Q: The target is a peptide/nickel transport system ATP-binding protein from Actinomycetes.

Target sequence: MSGPGGLSDEPGERGAEPLLRGRGLTRTFTLPRRSPFQPGPVRHALVDADLDVGAGESVALIGESGSGKSTLVRLLLALDSPSAGSVTFDGRPVAPGRAAGLRWFRRQTGVVLQDPYSSLDPRMLVGDTVAEPLRHLGVPGDHPAMVGDVLERVGLARGDAERWPHELSGGQRQRVALARAVVHGPRLLVGDEPMSALDVTVRAQILGLLQELRDDLGLSLLLVSHDIGLVQHLADRVAVLRDGSIVEQGATDDVLRRPRHPYTRSLVAAVPTID

Starting minibinder: MDYELTDDEKENLYILFHTGSVKPSEESKKLFSKLRNYDEITYKEAKDFFDKQGSEEEKEIFENIIKENREE

A model of the two together, with the target as the first chain:
């Protein structure tokens, strides 16, 4: 009944704790040597990055390719060790280590990442694909019923569990990917360019679905996107990443309508705004 | 020394694959399918793939995943 972590027993006396918290996140890589007499150059992929995602909050991470977005996501998901800084989830430290020791965290997170193969495995029924996280994470319960329930949540029919991937449209395949990402009941959904492979009309449908899933399931969202128009409609807060640094962050309207940093102004100015 | 990856290692590599810059290819699709299905994959098989297709950052992260999982 109590939440995870060492929280106080008395409600209202605890400070607001973000669900996901990254502090001072720094990541450096040593590149191959160009000379035997010199150390390899160092790439600073992230420099002192702070990012929070509150319970039920949607946060977007934007920036150009190579700005450090994927590096930050990998640190937040404990796939990689920061060179400095730390990550907590619901007050509990999260760090790479034995992969089995991260299963509690993997149960709390769903991932829909940029994937040129976001097509379904053609050798698997839809229902088998959606059930994979339940089996791997050892989630108790009636798996076929859970699959059916989540398929309905993403706007598909329970009977779609018996279909093959080639019988689905691109939008239906994306709905299956979302179903797979949330079937195990995570509190945080991480999307890395989750709609980049979809045409404009399908993107609007998936945007609406993400809003419904957020509202219905109480999900927190961390979205990596270069589509500022999409971010405008889905994110509560925006963090702008350039050359490994978060150069600006705040409420979506503040960052997008009244950008303070020149880079943010440049990104926003390049986006045609309709209505 | 070659050895079979654990399912938990496959899960972490699955996430690395998805966050990576790996380009579509027949080899990429085969590895993705094996990671997704938790099929048998050896360390050498995965390493050979990331050595050929992965960025320098992804190669380092790959080795750290294996090292962290195999240490105390």
């Amino acid at each position: 009944m109590s939440g995870p972590g060492g929280l106080s027993d008395e409600p209202g006396e605890r400070g607001a704790e973000p669900l996901l918290r990254g502090r001072g996140l720094t990541r450096t890589f040593t590149l191959p040597r160009r000379s035997p007499f010199q150390p390899g150059p160092v790439r600073h992929a992230l420099v002192d990055a702070d990012l929070d995602v509150g319970a039920g909050e949607s946060v977007a991470l934007i920036g150009e390719s190579g700005s450090g977005k994927s590096t930050l996501v990998r640190l937040l998901l404990a796939l990689d060790s920061p060179s400095a800084g730390s990550v907590t989830f619901d007050g509990r430290p999260v760090a790479p280590g034995r992969a089995a020791g991260l299963r509690w965290f993997r149960r709390q997170t769903g991932v829909v990442l940029q994937d040129p193969y976001s097509s379904l495995d053609p050798r698997m029924l839809v229902g088998d694909t959606v059930a994979e996280p339940l089996r791997h994470l050892g989630v108790p319960g009636d798996h076929p019923a859970m699959v059916g329930d989540v398929l309905e949540r993403v706007g598909l029919a329970r009977g779609d569990a018996e279909r093959w991937p080639h019988e689905l449209s691109g939008g239906q395949r994306q709905r299956v990917a979302l179903a797979r990402a949330v079937v195990h009941g995570p509190r945080l959904l991480v999307g890395d360019e989750p709609m980049s492979a979809l045409d404009v009309t399908v993107r609007a449908q998936i945007l609406g679905l993400l809003q419904e899933l957020r509202d219905d399931l109480g999900l927190s969202l961390l979205l990596v996107s270069h589509d500022i128009g999409l971010v405008q409609h889905l994110a509560d807060r925006v963090a702008v990443l350039r050359d490994g640094s978060i150069v600006e962050q705040g409420a979506t309207d503040d960052v997008l309508r009244r950008p303070r940093h020149p880079y943010t102004r440049s990104l926003v100015a390049a986006v045609p705004t309709i209505d | 020394m070659d050895y079979e990856l654990t399912d938990d290692e496959k899960e972490n590599l699955y996430i690395l694959f998805h966050t990576g810059s790996v380009k579509p290819s027949e080899e990429s699709k085969k590895l993705f399918s094996k990671l997704r299905n938790y099929d048998e994959i050896t360390y050498k098989e995965a390493k050979d793939f990331f050595d050929k297709q992965g960025s320098e950052e992804e190669k380092e992260i790959f080795e750290n995943i294996i090292k962290e999982n195999r240490e105390e």

A: All structures and outcomes discussed here are a model's predictions, plausible but not confirmed by measurement.

Q: With the starting binder as the template, what does F32->I/Y38->T do?

A: The predicted effect is neutral, so the template stays. In binder helix 2, I32 loses the phenylalanine's packing against target Y117. The binder's loop residue 38 gives up target H136 and only grazes R135. New contacts may compensate, including a salt bridge from binder D7 to target R135.

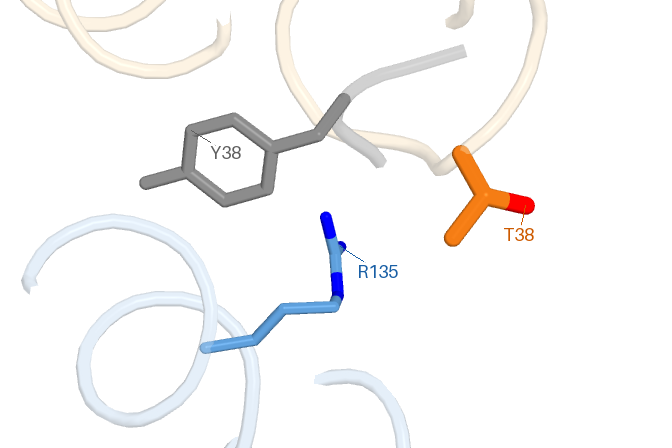
Y38->T near target R135, with the old binder overlaid on the new pose, the old side chain gray, the new orange and target residues blue. These views use one predicted model apiece and draw its polar contacts as dashes; some don't hold up in repeat predictions, and the text doesn't count them.

Q: What about E11->G/E71->Q?

A: This candidate has a strongly negative predicted effect. In the template, E11 of helix 1 lies against target R106 and hydrogen-bonds to H136, while the backbone of binder E71, in helix 4, bonds to target R98. The candidate cannot be placed reliably. Glycine may remove contacts and loosen the helix, but neither substitution is tested alone.

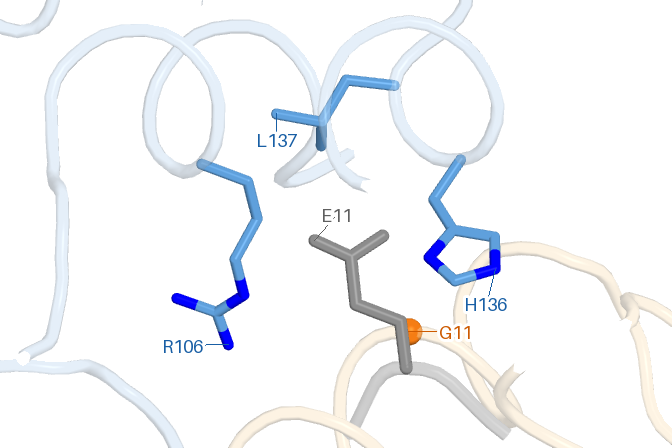
E11->G with target R106, H136 and L137.

Q: And N12->L, in helix 1?

A: The prediction is essentially unchanged, and the template keeps N12. Leucine still rests against target L79 but cannot make asparagine's hydrogen bond to target R106. Nonpolar packing may offset that loss.

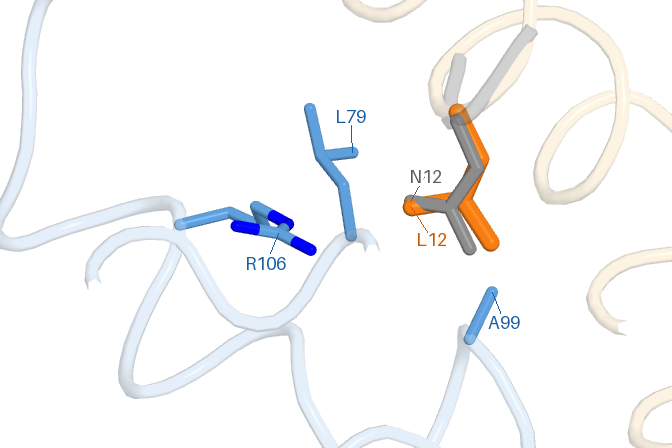
N12->L among target L79, A99 and R106.

Q: How does L16->E/R36->Y fare?

A: Its predicted effect is sharply negative, with no dependable binding arrangement. The template's R36, in helix 2, forms a salt bridge with target E132 and bonds to the S119 backbone, while binder L16 in helix 1 skims target R74 and L79. Removing the positive charge, or putting an acid beside that leucine, could be responsible.

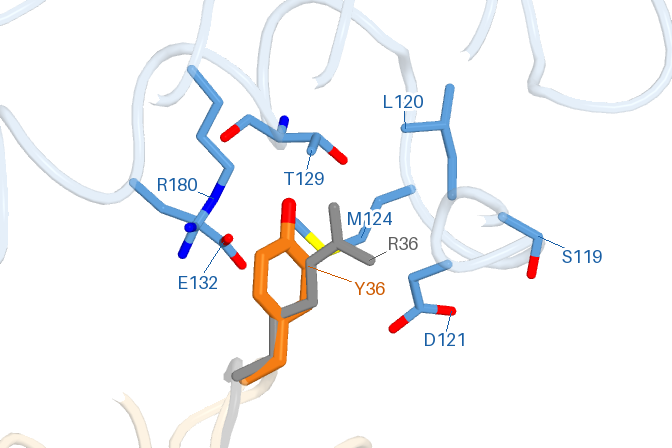
R36->Y overlaid on the earlier pose, near target S119, D121, E132 and R180.

Q: What happens with H18->Y?

A: The predicted effect is strongly positive, and this candidate becomes the template. Histidine in helix 1 sat against target L113, whereas tyrosine both packs against and hydrogen-bonds to target R180. Its longer, hydroxyl-tipped side chain seems to suit that reach. Further along the helix, binder D8 and N12 gain contacts with target A99.

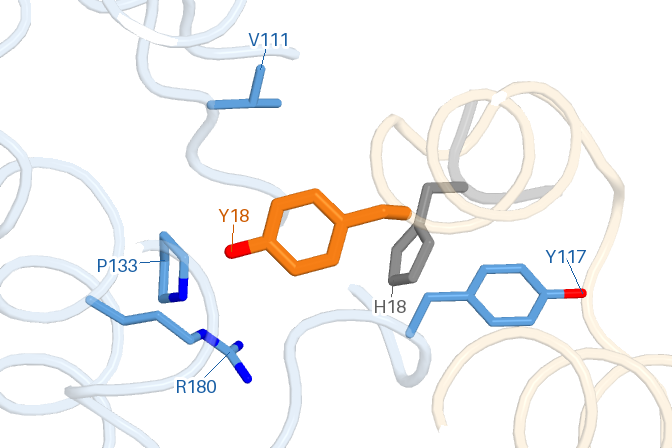
H18->Y near target V111, Y117, P133 and R180, with the old binder overlaid on the new pose.

Q: What does S33->W/I61->H do?

A: It is predicted to have a large negative effect, leaving the binder's placement uncertain. Binder S33 in helix 2 only brushed target R123, and binder I61 in helix 4 lay against target R74 and D80. Tryptophan may be too bulky, or histidine a poor replacement for that packing.

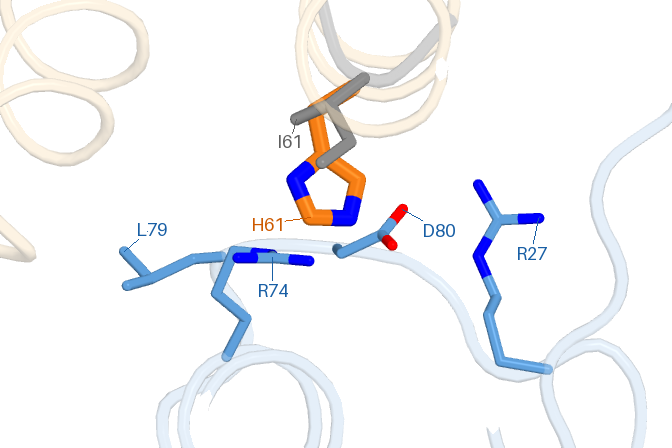
I61->H overlaid on the earlier pose, beside target R27, R74, L79 and D80.

Q: And F32->Y?

A: Here the predicted effect is strongly negative. The ring leaves target Y117 and makes only glancing contact with L113 and S118. The binder shifts, and its D8 loses hydrogen bonds to the backbone of target A99 and A100. This template may be unable to fit the added hydroxyl without moving.

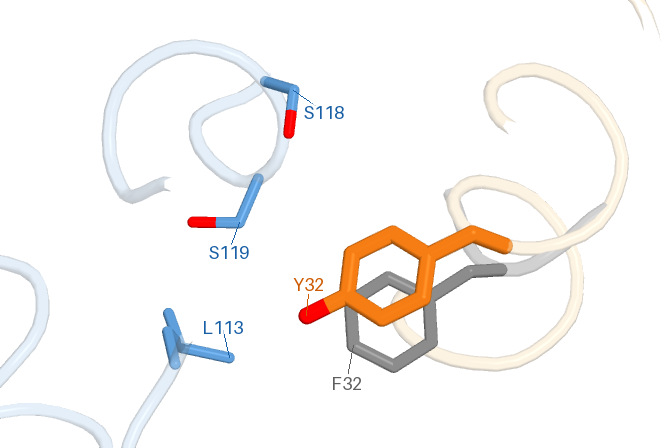
F32->Y near target L113, S118 and S119, with the old binder overlaid on the new pose.

Q: What comes of N12->S/S21->E?

A: A markedly negative effect is predicted. In the current template, N12 bonds to the backbone of target G97 and touches A99, both of which the shorter serine hardly reaches. Binder D8 also loses its hold on target R98 through A100. In the binder's loop, E21 adds a salt bridge to target R74 but approaches the like-charged D192. Either substitution could be costly.

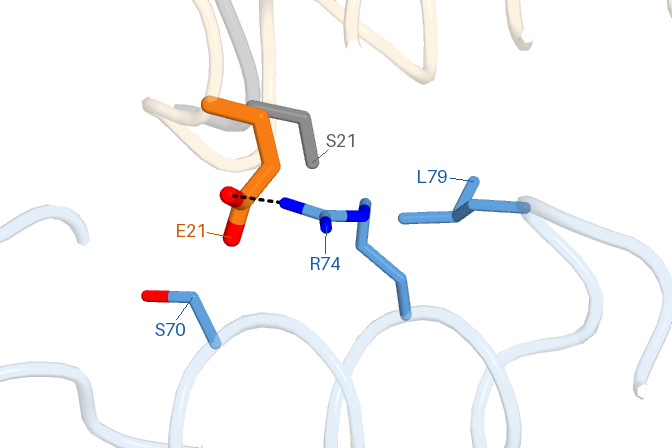
S21->E with target S70, R74 and L79.

Q: How about I15->A/F32->Y?

A: The predicted effect is positive, and both substitutions enter the template. A15 in helix 1 gives up most of isoleucine's packing against target L79 and R106. Binder Y32 trades target Y117 for hydrogen bonds to E132 and R180. Since F32->Y alone was unfavorable on the same template, the smaller A15 may let the binder settle where the hydroxyl finds partners.

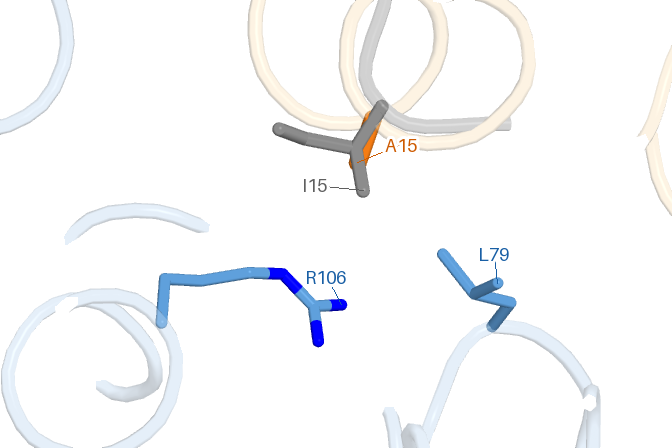
I15->A beside target L79 and R106.

Q: What does E11->Q/P24->T give?

A: This pair comes out negative in the prediction. Binder Q11 stays against target A99 but exchanges the salt bridge with R103 for hydrogen bonds to H136. In the binder's loop, proline had no stable contact, and threonine merely grazes target S118. The loss of charge or of loop rigidity may matter.

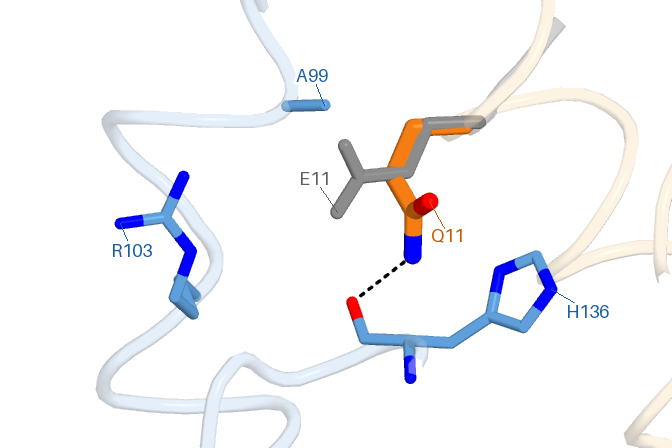
E11->Q with target A99, R103 and H136.

Q: And Y18->V/R36->V?

A: The predicted effect is negative. Binder V18 loses the ring's packing against target P133 and R180 and scarcely meets V111 and L113. Binder V36 still touches target M124 and E132 but lacks arginine's salt bridge to D121. Valine appears too short to do either job fully.

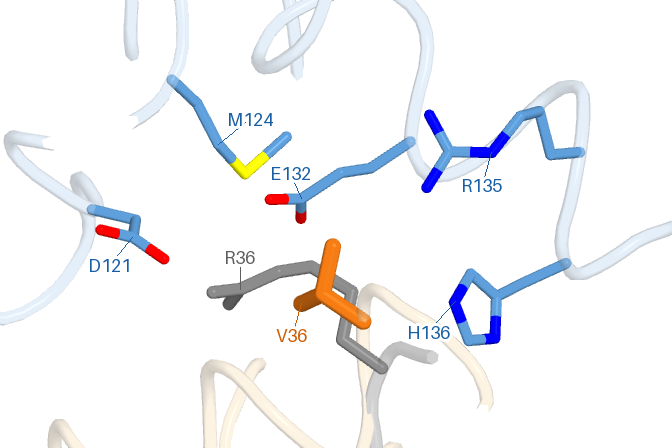
R36->V near target D121, M124, E132 and H136.

Q: What about N12->W/R36->Y?

A: That candidate's predicted effect is heavily negative. Binder W12 leaves target G97 and A99, bonding instead to the L79 backbone and lying against P96 and L102. Binder Y36 keeps packing against target M124 and E132 without the D121 salt bridge, and binder D8 loses its bond to target A100. The added bulk apparently cannot replace these polar contacts.

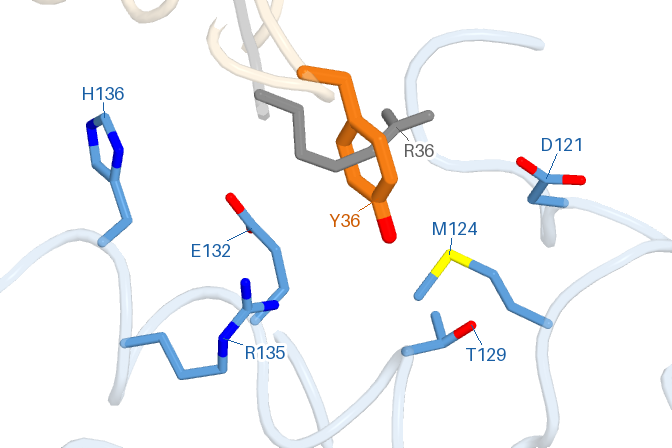
R36->Y near target D121, M124, E132 and H136.

Q: How does Y14->H/E68->Y turn out?

A: A positive effect is predicted, making this the new template. In helix 1, H14 preserves tyrosine's contacts with target E132 and H136. In helix 4, Y68 replaces a hydrogen bond to target S81 with packing along target P96, G97 and R98, and its backbone bonds to R98. A ring covering this loop is a plausible gain, though the substitutions are not tested separately.

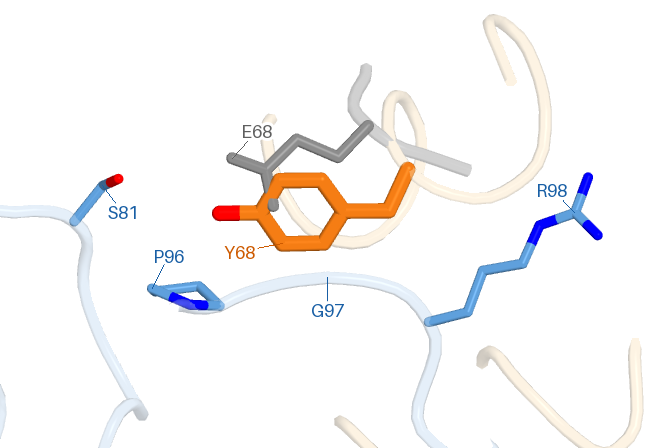
E68->Y with target S81, P96, G97 and R98.

Q: What happens with Y18->Q/R36->K?

A: The effect is predicted to be negative. Binder Q18 loses the contacts with target P133 and R180. Binder K36 pairs with target D121 rather than E132 and drops arginine's contacts with S119 and M124. Binder Y32 also loses its bond to target R180. Keeping polarity and charge may be insufficient without the original shapes.

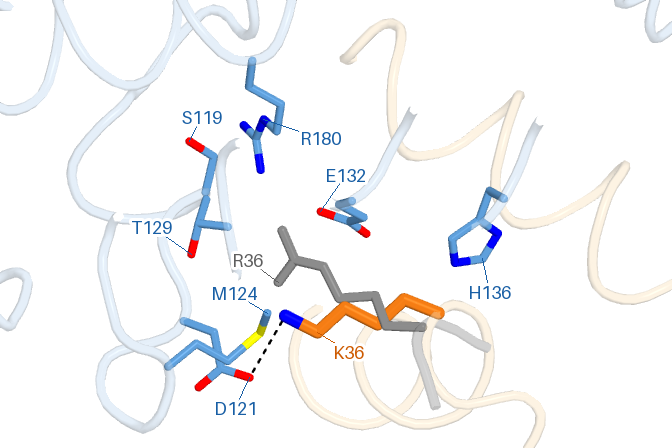
R36->K among target S119, D121, M124 and E132.

Q: And N12->D?

A: The predicted effect is strongly negative. Aspartate forms a salt bridge with target R106 but loses G97 and A99, and binder D8 lets go of target R98 through A100. Unlike asparagine, its side chain cannot donate a hydrogen bond to a backbone carbonyl, which may explain the cost. Leucine cannot either, but it was tolerated before the G97 contact appeared.

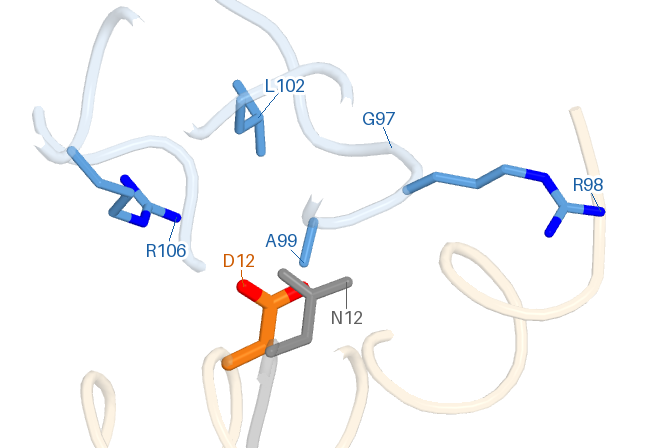
N12->D near target G97, R98, A99 and R106.

Q: Which design is best overall?

A: The one carrying Y14->H/I15->A/H18->Y/F32->Y/E68->Y, whose predicted effect relative to the start is strongly positive.

Its sequence: MDYELTDDEKENLHALFYTGSVKPSEESKKLYSKLRNYDEITYKEAKDFFDKQGSEEEKEIFENIIKYNREE

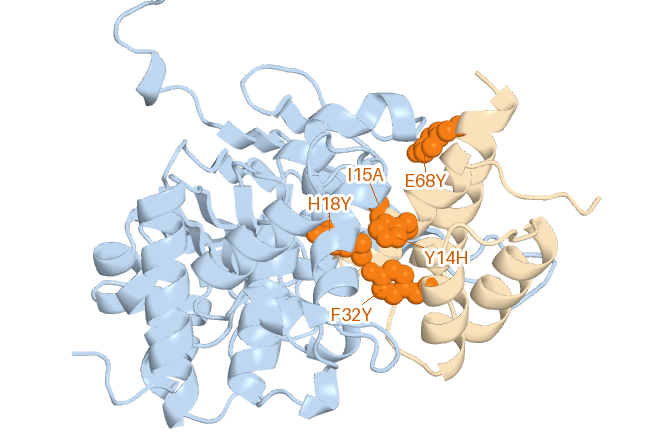
The final complex, with the target pale blue, the binder pale orange and side chains that differ from the start as orange spheres.

Q: What does this target want from a binder?

A: In helix 1, the predictions favor tyrosine at 18, reaching target P133 and R180, as the clearest single gain. They also favor binder D8 and N12 bonding to the target backbone at G97, A99 and A100, an acid at 11 facing target R103, and a hydrogen-bonding ring at 14 beside target E132.

In helix 2, they favor arginine at 36 near target E132, and tyrosine at 32 provided alanine occupies 15. Helix 4 retains I61 against target D80 and lays Y68 along target P96 through R98. Binder E57, E58 and E60 pair with target arginines, though none was varied.

The predictions disfavor aspartate at binder position 12 and Y32 alongside I15. Paired substitutions also suggest, less firmly, avoiding smaller side chains at 18, loss of charge at 11 and replacement of R36. A new salt bridge seems a poor trade when helix 1 loses its hydrogen bonds to the target backbone.